Designing a minibinder against a DUF669 domain protein

How does a small helical protein grip a surface that mixes oily side chains with charged ones? That is the problem posed by our target, a DUF669 domain-containing protein from Bacillota. A binder must cover nonpolar groups without stranding charges away from water. The structures and binding effects here are model predictions, and experiments might say otherwise.

The target sequence: MEVMDREFGWDDVIQKDSEFIILPEGDYDFKVESFERERFNGSEKMPPCNVAIVKIRIDDTATGQSAFVNHRLMLHSRCEWSLSEFFAGIGQKKKGEQLKMNWQMVPGSTGRCKLGIRTYNGNEYNEIKKFYPKDPSYNQKSHAGGGYTAGQF

The starting binder, of 67 residues: SVEAEFEEARRLYQQVPFNEEAEALFQFARALMKSGGDEETVQQIFREFKAILEELLREEEAEARRQ

Backbone model:
């Protein structure tokens, strides 16, 4: 039985390489490692608002490798849909209910997400395409008229 | 279509360095699109996003020449 962690002696052999990891697109379990608060100061076309940069870790148990995603959340009503998606994804938001966002509980939260690949500044990065809601309230059908058929505008 | 405008905007976004205004506008447009917002409005926002990206590319080229 292999020991999961141990101290290295000064002369021990190391094997693992240090490298960037991009996971294939797909669905993964994630854990929020931390977040940082930043401020978007606005621009001619965009109002100022606070920003949360959420560091998300995704472990691929098949390979033992991990990917990290810095996911930005704009604290502005224009982006409320994205905030709602995130908080539903970590289990704070329940469908049809108001939520007072609890940022203190965000680090350590877990959930499932759809992971994609995005190119940025000529480099590839994993990105979160969506967060899957955790609360059972999201397993119910939408309110009458909330769902629609394909092609409806 | 909104999806066509989104994909074109994503393609252009791959060519620019990080910019907070561009990222903010992209996130607003994405949030509006996913919420089922008016198609014309979402398309207009993506067109504005593309215009910003094109200006950023011109500015980056100008700065590179100064270096």
């Amino acid at each position: 039985m292999e020991v999961m962690d141990r101290e290295f002696g000064w002369d021990d052999v190391i094997q693992k390489d240090s490298e960037f990891i991009i996971l294939p697109e797909g669905d993964y379990d994630f854990k929020v490692e931390s977040f940082e608060r930043e401020r978007f100061n606005g621009s001619e076309k965009m109002p100022p608002c606070n920003v949360a940069i959420v560091k998300i870790r995704i472990d691929d148990t098949a390979t033992g490798q991990s990917a990290f995603v810095n996911h930005r959340l704009m604290l502005h009503s224009r982006c409320e849909w994205s905030l709602s998606e995130f908080f539903a994804g970590i289990g704070q938001k329940k469908k049809g209910e108001q939520l007072k966002m609890n940022w203190q509980m965000v680090p350590g939260s877990t959930g499932r997400c759809k992971l994609g690949i995005r190119t940025y500044n000529g480099n590839e990065y994993n990105e979160i395409k969506k967060f899957y809601p955790k609360d059972p309230s999201y397993n119910q059908k939408s309110h009458a008229g909330g769902g629609y058929t394909a092609g409806q505008f | 279509s909104v999806e066509a405008e989104f994909e074109e905007a994503r393609r252009l976004y791959q060519q620019v360095p990080f910019n907070e205004e561009a990222e903010a506008l992209f996130q607003f447009a994405r949030a509006l699109m996913k919420s089922g917002g008016d198609e014309e409005t979402v398309q207009q926002i993506f067109r504005e996003f593309k215009a910003i990206l094109e200006e950023l590319l011109r500015e980056e080229e100008a700065e590179a020449r100064r270096q």

Every mutation is in the binder and is judged against the parent sequence, the best so far. The starting binder has no reliable placement on the target, so at first we cannot say what its residues touch.

Design 1. We change lysine 34 to methionine and serine 35 to glycine, both in the second helix. The modelled interface is essentially unchanged. Removing a charge and a hydroxyl leaves the binder unplaced, and we keep the parent sequence.

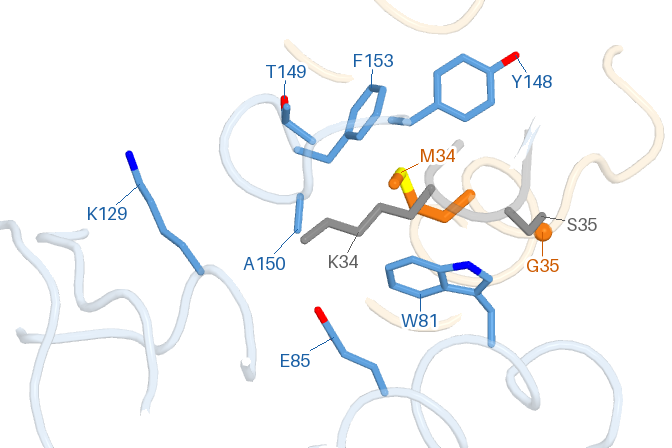
Lysine 34 to methionine and serine 35 to glycine near target Trp81 and Phe153, with old side chains gray, new ones orange and target residues blue. Only one of the repeated predictions is pictured each time, with dashes for its possible hydrogen bonds; the text follows the consensus of the predictions, so the two can differ.

Design 2. In the same helix, we take glutamate 20 to arginine, reversing its charge. The modelled interface deteriorates. With neither version reliably placed, no contact explains why.

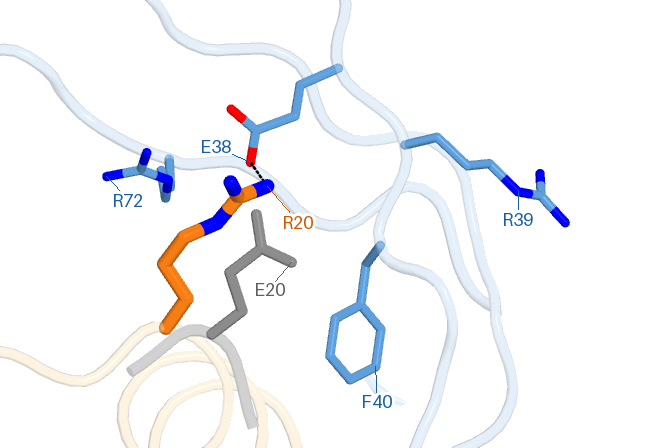
Glutamate 20 to arginine, with target Glu38, Arg39, Phe40 and Arg72.

Design 3. Next come glutamate 21 to lysine, in the second helix, and glutamate 39 to leucine, in the third. Together they make the modelled interface deteriorate. The binder remains unplaced, and we cannot apportion the blame.

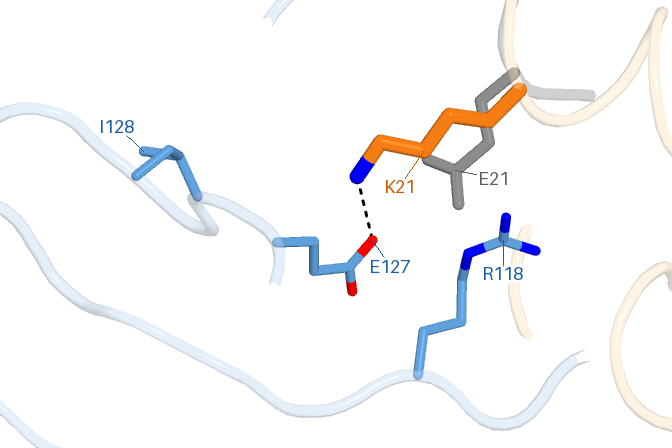
Glutamate 21 to lysine, with the old binder laid onto the new pose, near target Arg118, Glu127 and Ile128.

Design 4. Now we try glutamate 21 to methionine alone. Here the modelled interface deteriorates. There are no dependable contacts to interpret, though neither replacement tried at this position has helped.

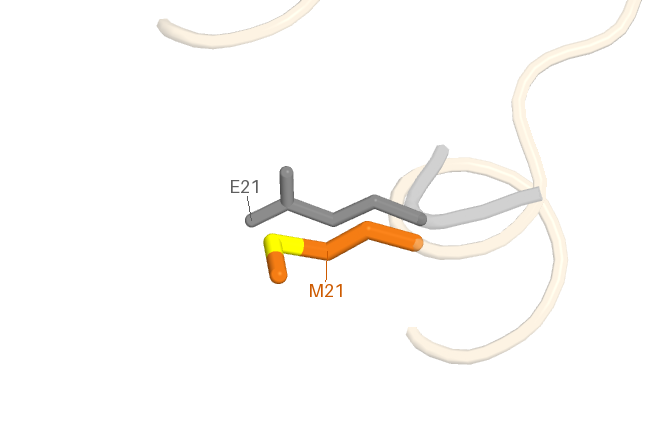
Glutamate 21 to methionine, with the old binder laid onto the new pose and no target residue close enough to draw.

Design 5. We combine glutamate 20 to arginine with glutamate 39 to serine. The modelled interface deteriorates, as with Arg20 alone, and the placement stays uncertain.

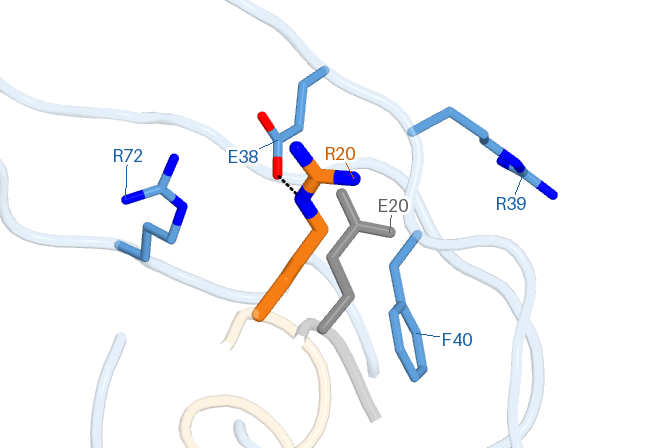
Glutamate 20 to arginine, beside target Glu38, Arg39, Phe40 and Arg72.

Design 6. In the loop after the first helix, we change phenylalanine 18 to leucine. The result is a deterioration of the modelled interface. The aromatic ring may matter, but we have no trustworthy contacts to show it.

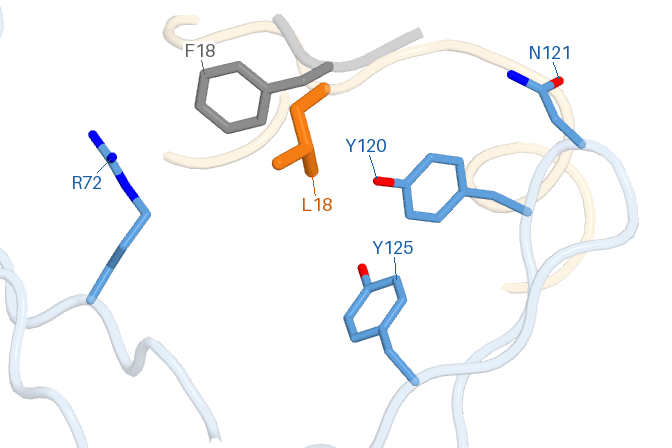
Phenylalanine 18 to leucine, with target Arg72, Tyr120, Asn121 and Tyr125.

Design 7. Back in the second helix, we take phenylalanine 28 to methionine. The modelled interface improves, and the binder now has a credible placement. Met28 lies against the target's Met46, His76, Arg78 and Cys79. A slender, flexible chain probably fits among them where a rigid ring cannot. This becomes the parent sequence.

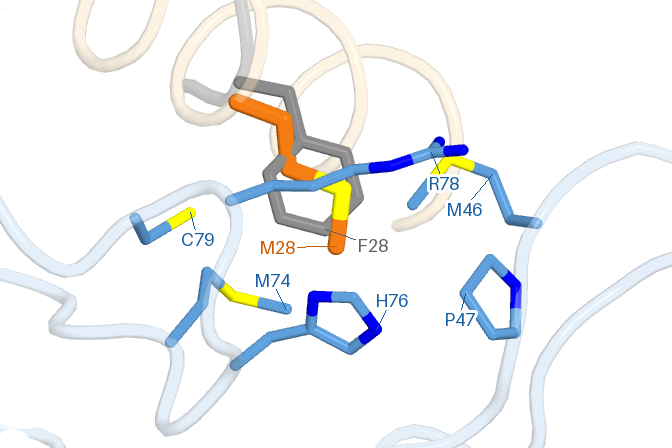
Phenylalanine 28 to methionine, among target Met46, Met74, His76, Arg78 and Cys79.

Design 8. At the end of the first helix, we change glutamine 14 to glutamate and glutamine 15 to arginine. Gln14 rests on target Thr119 and makes a backbone hydrogen bond with target Asn121, which Gln15 only grazes. With this pair, the modelled interface improves. The new residues keep the same contacts, while hydrogen bonds appear from binder Lys34 to target Gly151, between backbones, and from binder Glu60 to target Asn121. The benefit may be indirect, and neither mutation can be credited alone. Both go forward.

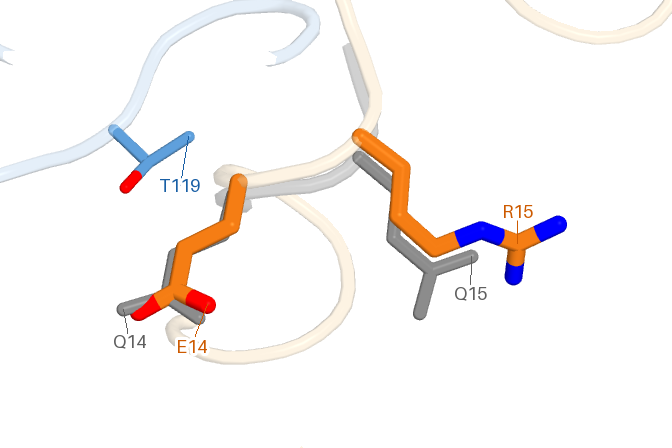
Glutamine 14 to glutamate and glutamine 15 to arginine, with target Thr119.

Design 9. We pair phenylalanine 26 to valine with glutamate 48 to asparagine. Phe26, in the second helix, leans on target Arg118, while Glu48, in the third, hydrogen bonds to target Ser43 and the backbone of Glu44. The modelled interface deteriorates sharply, and the placement is lost. Either mutation could be responsible, since valine suits helices poorly and asparagine has a shorter reach than glutamate.

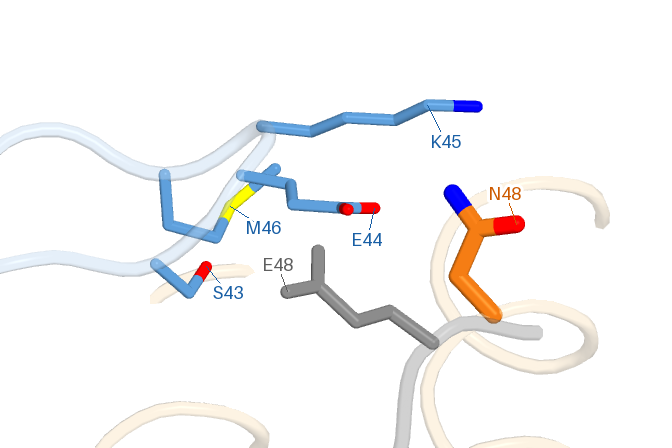
Glutamate 48 to asparagine, with the variant laid onto the earlier design's pose, near target Ser43, Glu44, Lys45 and Met46.

Design 10. We take phenylalanine 18 to proline, replacing a loop residue that sits against the target's Arg72 and Tyr120. A large deterioration of the modelled interface follows, leaving the binder unplaced. Proline constrains the backbone, but since leucine also fared worse, the missing aromatic ring is a plausible common cause.

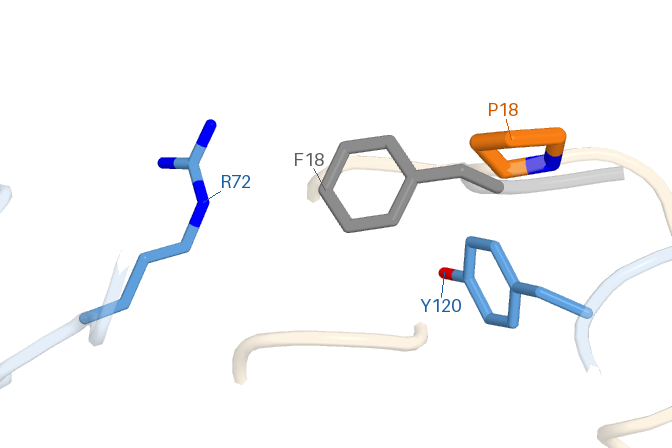
Phenylalanine 18 to proline, with target Arg72 and Tyr120.

Design 11. The mutations are alanine 24 to threonine and threonine 41 to tryptophan. Ala24, in the second helix, touches target Phe40 and Met74, and Thr41, in the third, brushes target Arg78. The modelled interface deteriorates badly, and no dependable placement survives. A hydroxyl on a nonpolar patch could be the trouble, as could the bulky tryptophan.

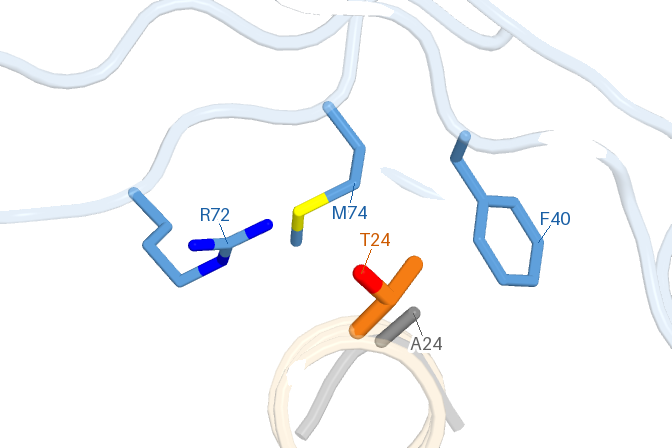
Alanine 24 to threonine, with target Phe40, Arg72 and Met74.

Design 12. We try alanine 24 to leucine, at that same contact with target Phe40 and Met74. The modelled interface improves greatly. Leu24 keeps those partners and reaches the target's Val51 and Arg72, probably filling a hollow that alanine leaves partly empty. Binder Leu25 now meets target Phe40, and binder Met28 meets target Met74. Binder Glu20 settles against target Arg72, no longer close to the like charge of target Glu38. Some contacts go, including that of binder Phe26 with target Arg118. This is our new parent sequence.

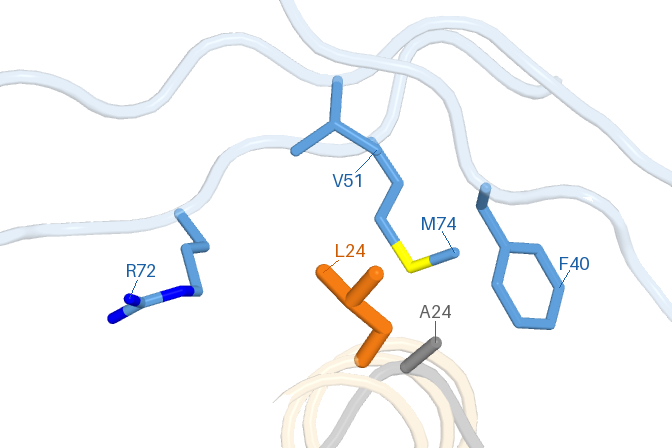
Alanine 24 to leucine, among target Phe40, Val51, Arg72 and Met74.

Design 13. We change methionine 28 to isoleucine, where the parent sequence contacts target Met74, Arg78 and Cys79. The modelled interface deteriorates severely, and the placement becomes unreliable. Phenylalanine also left the binder unplaced, so hydrophobicity alone seems insufficient. The spot probably needs a long, unbranched chain.

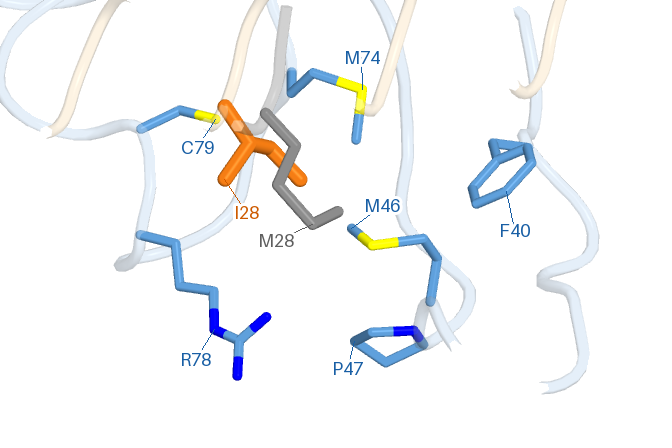
Methionine 28 to isoleucine, near target Met46, Met74, Arg78 and Cys79.

Design 14. In the first loop, we take valine 16 to alanine. The backbone of Val16 hydrogen bonds to that of target Asn121. This time the modelled interface deteriorates. The bond survives, but binder Pro17 loses contact with target Asn121, and binder Val2 and Glu3 no longer rest against target Tyr148. Valine may brace the loop and the helix before it.

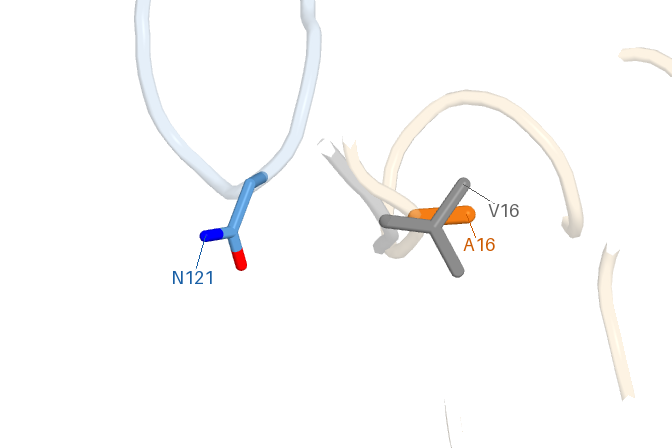
Valine 16 to alanine, with target Asn121.

Design 15. We try serine 35 to glycine alone, at a position lying against target Trp81. The modelled interface holds about level. Gly35 only skims the ring, and changes elsewhere may offset one another: binder Arg10 gains a salt bridge with target Glu127 but nears target Arg118, while binder Lys34 loses its backbone bond to target Gly151. Serine stays.

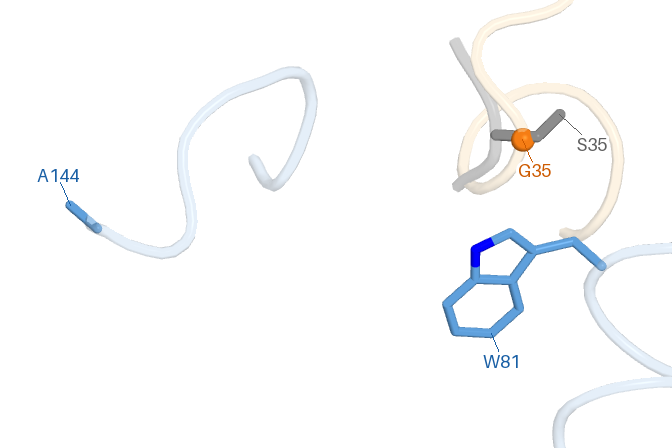
Serine 35 to glycine, with target Trp81 and Ala144.

Design 16. Next is leucine 24 to serine, where the parent sequence touches target Phe40, Val51, Arg72 and Met74. We see the modelled interface deteriorate steeply. Ser24 retains only Phe40 and Met74, and binder Glu20 is again near target Glu38. A small, polar side chain probably leaves the hollow underfilled and its own hydroxyl poorly satisfied.

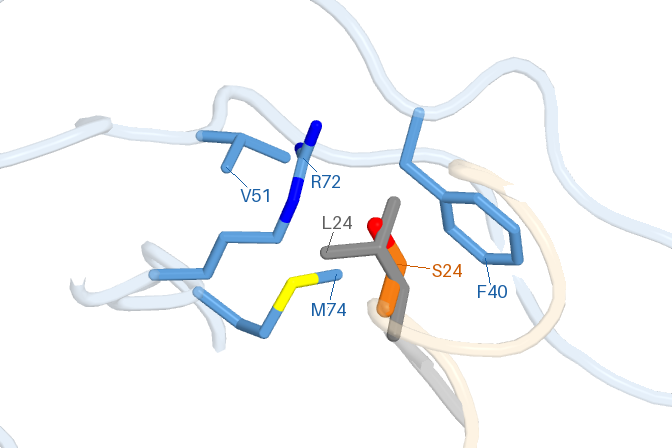
Leucine 24 to serine, among target Phe40, Val51, Arg72 and Met74.

Design 17. We change valine 16 to arginine, at the backbone link to target Asn121. The modelled interface deteriorates drastically, and the binder loses its placement. Taken with alanine, this suggests that the loop needs valine's compact, branched shape, although the contacts do not establish why.

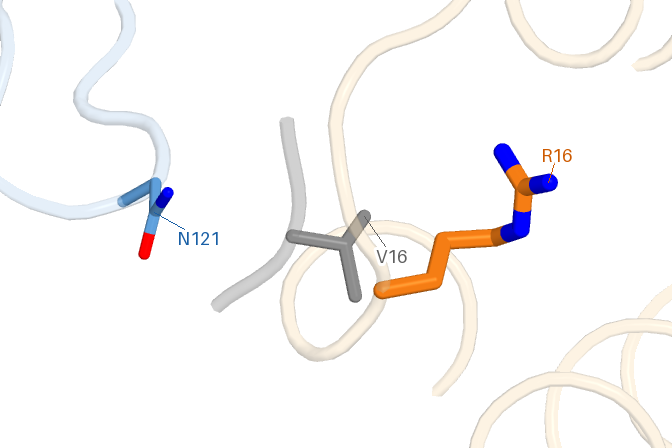
Valine 16 to arginine, with target Asn121.

Design 18. In the third helix, we take alanine 64 to arginine, at a position with no consistent target partner. The modelled interface is much the same. Arg64 finds no partner either, which probably explains the tolerance, although binder Phe26 regains target Arg118. The parent sequence stands.

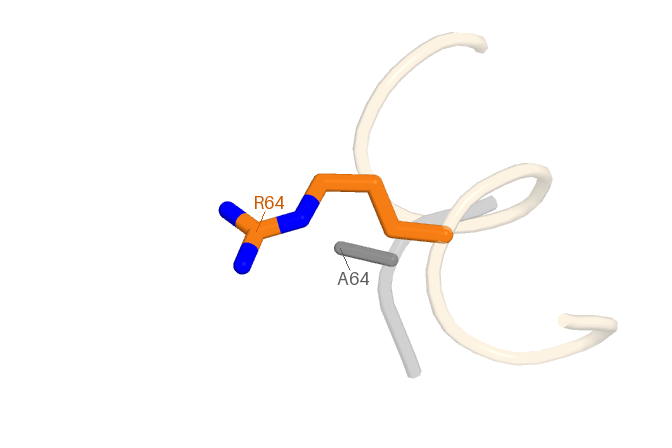
Alanine 64 to arginine, with no target residue close enough to draw.

The best overall is design 12, which carries Glu14, Arg15, Leu24 and Met28. Its modelled interface is far better than the starting one, and is predicted with confidence.

Its sequence: SVEAEFEEARRLYERVPFNEEAELLFQMARALMKSGGDEETVQQIFREFKAILEELLREEEAEARRQ

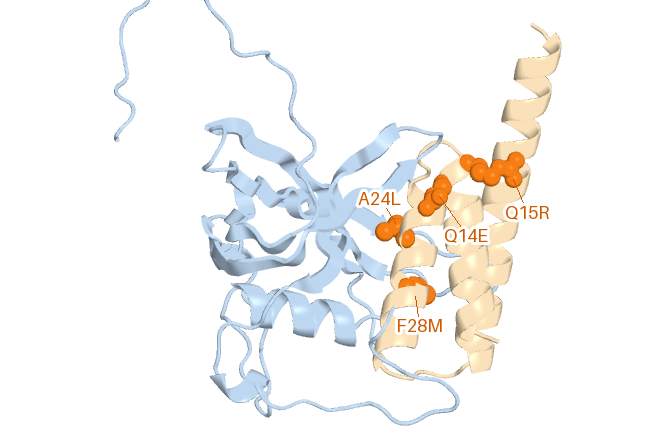
The final complex, with the target pale blue, the binder pale orange and the side chains that differ from the start as orange spheres.

So what does this target want? The predictions favor a well-fitted nonpolar center on the binder's second helix: leucine at 24 against target Phe40, Val51, Arg72 and Met74, and flexible methionine at 28 against target Met74, Arg78 and Cys79. In the binder's first loop, they favor valine at 16, whose backbone pairs with target Asn121, and phenylalanine at 18 against target Arg72 and Tyr120. Glu14 and Arg15 are supported only as a pair.

Around this center, the model places salt bridges from binder Glu20, Glu23 and Arg30 to target Arg72, Arg118 and Glu127, respectively. Binder Phe6, Met33 and Lys34 gather around target Phe153, and binder Glu48 hydrogen bonds to target Ser43, though none of these was tested alone in the bound arrangement. Binder positions 35 and 64 tolerate the changes tried.

The predictions argue against a small or polar residue at 24, a ring or a branched chain at 28, losing the ring at 18, alanine or arginine at 16, and a positive charge at 20.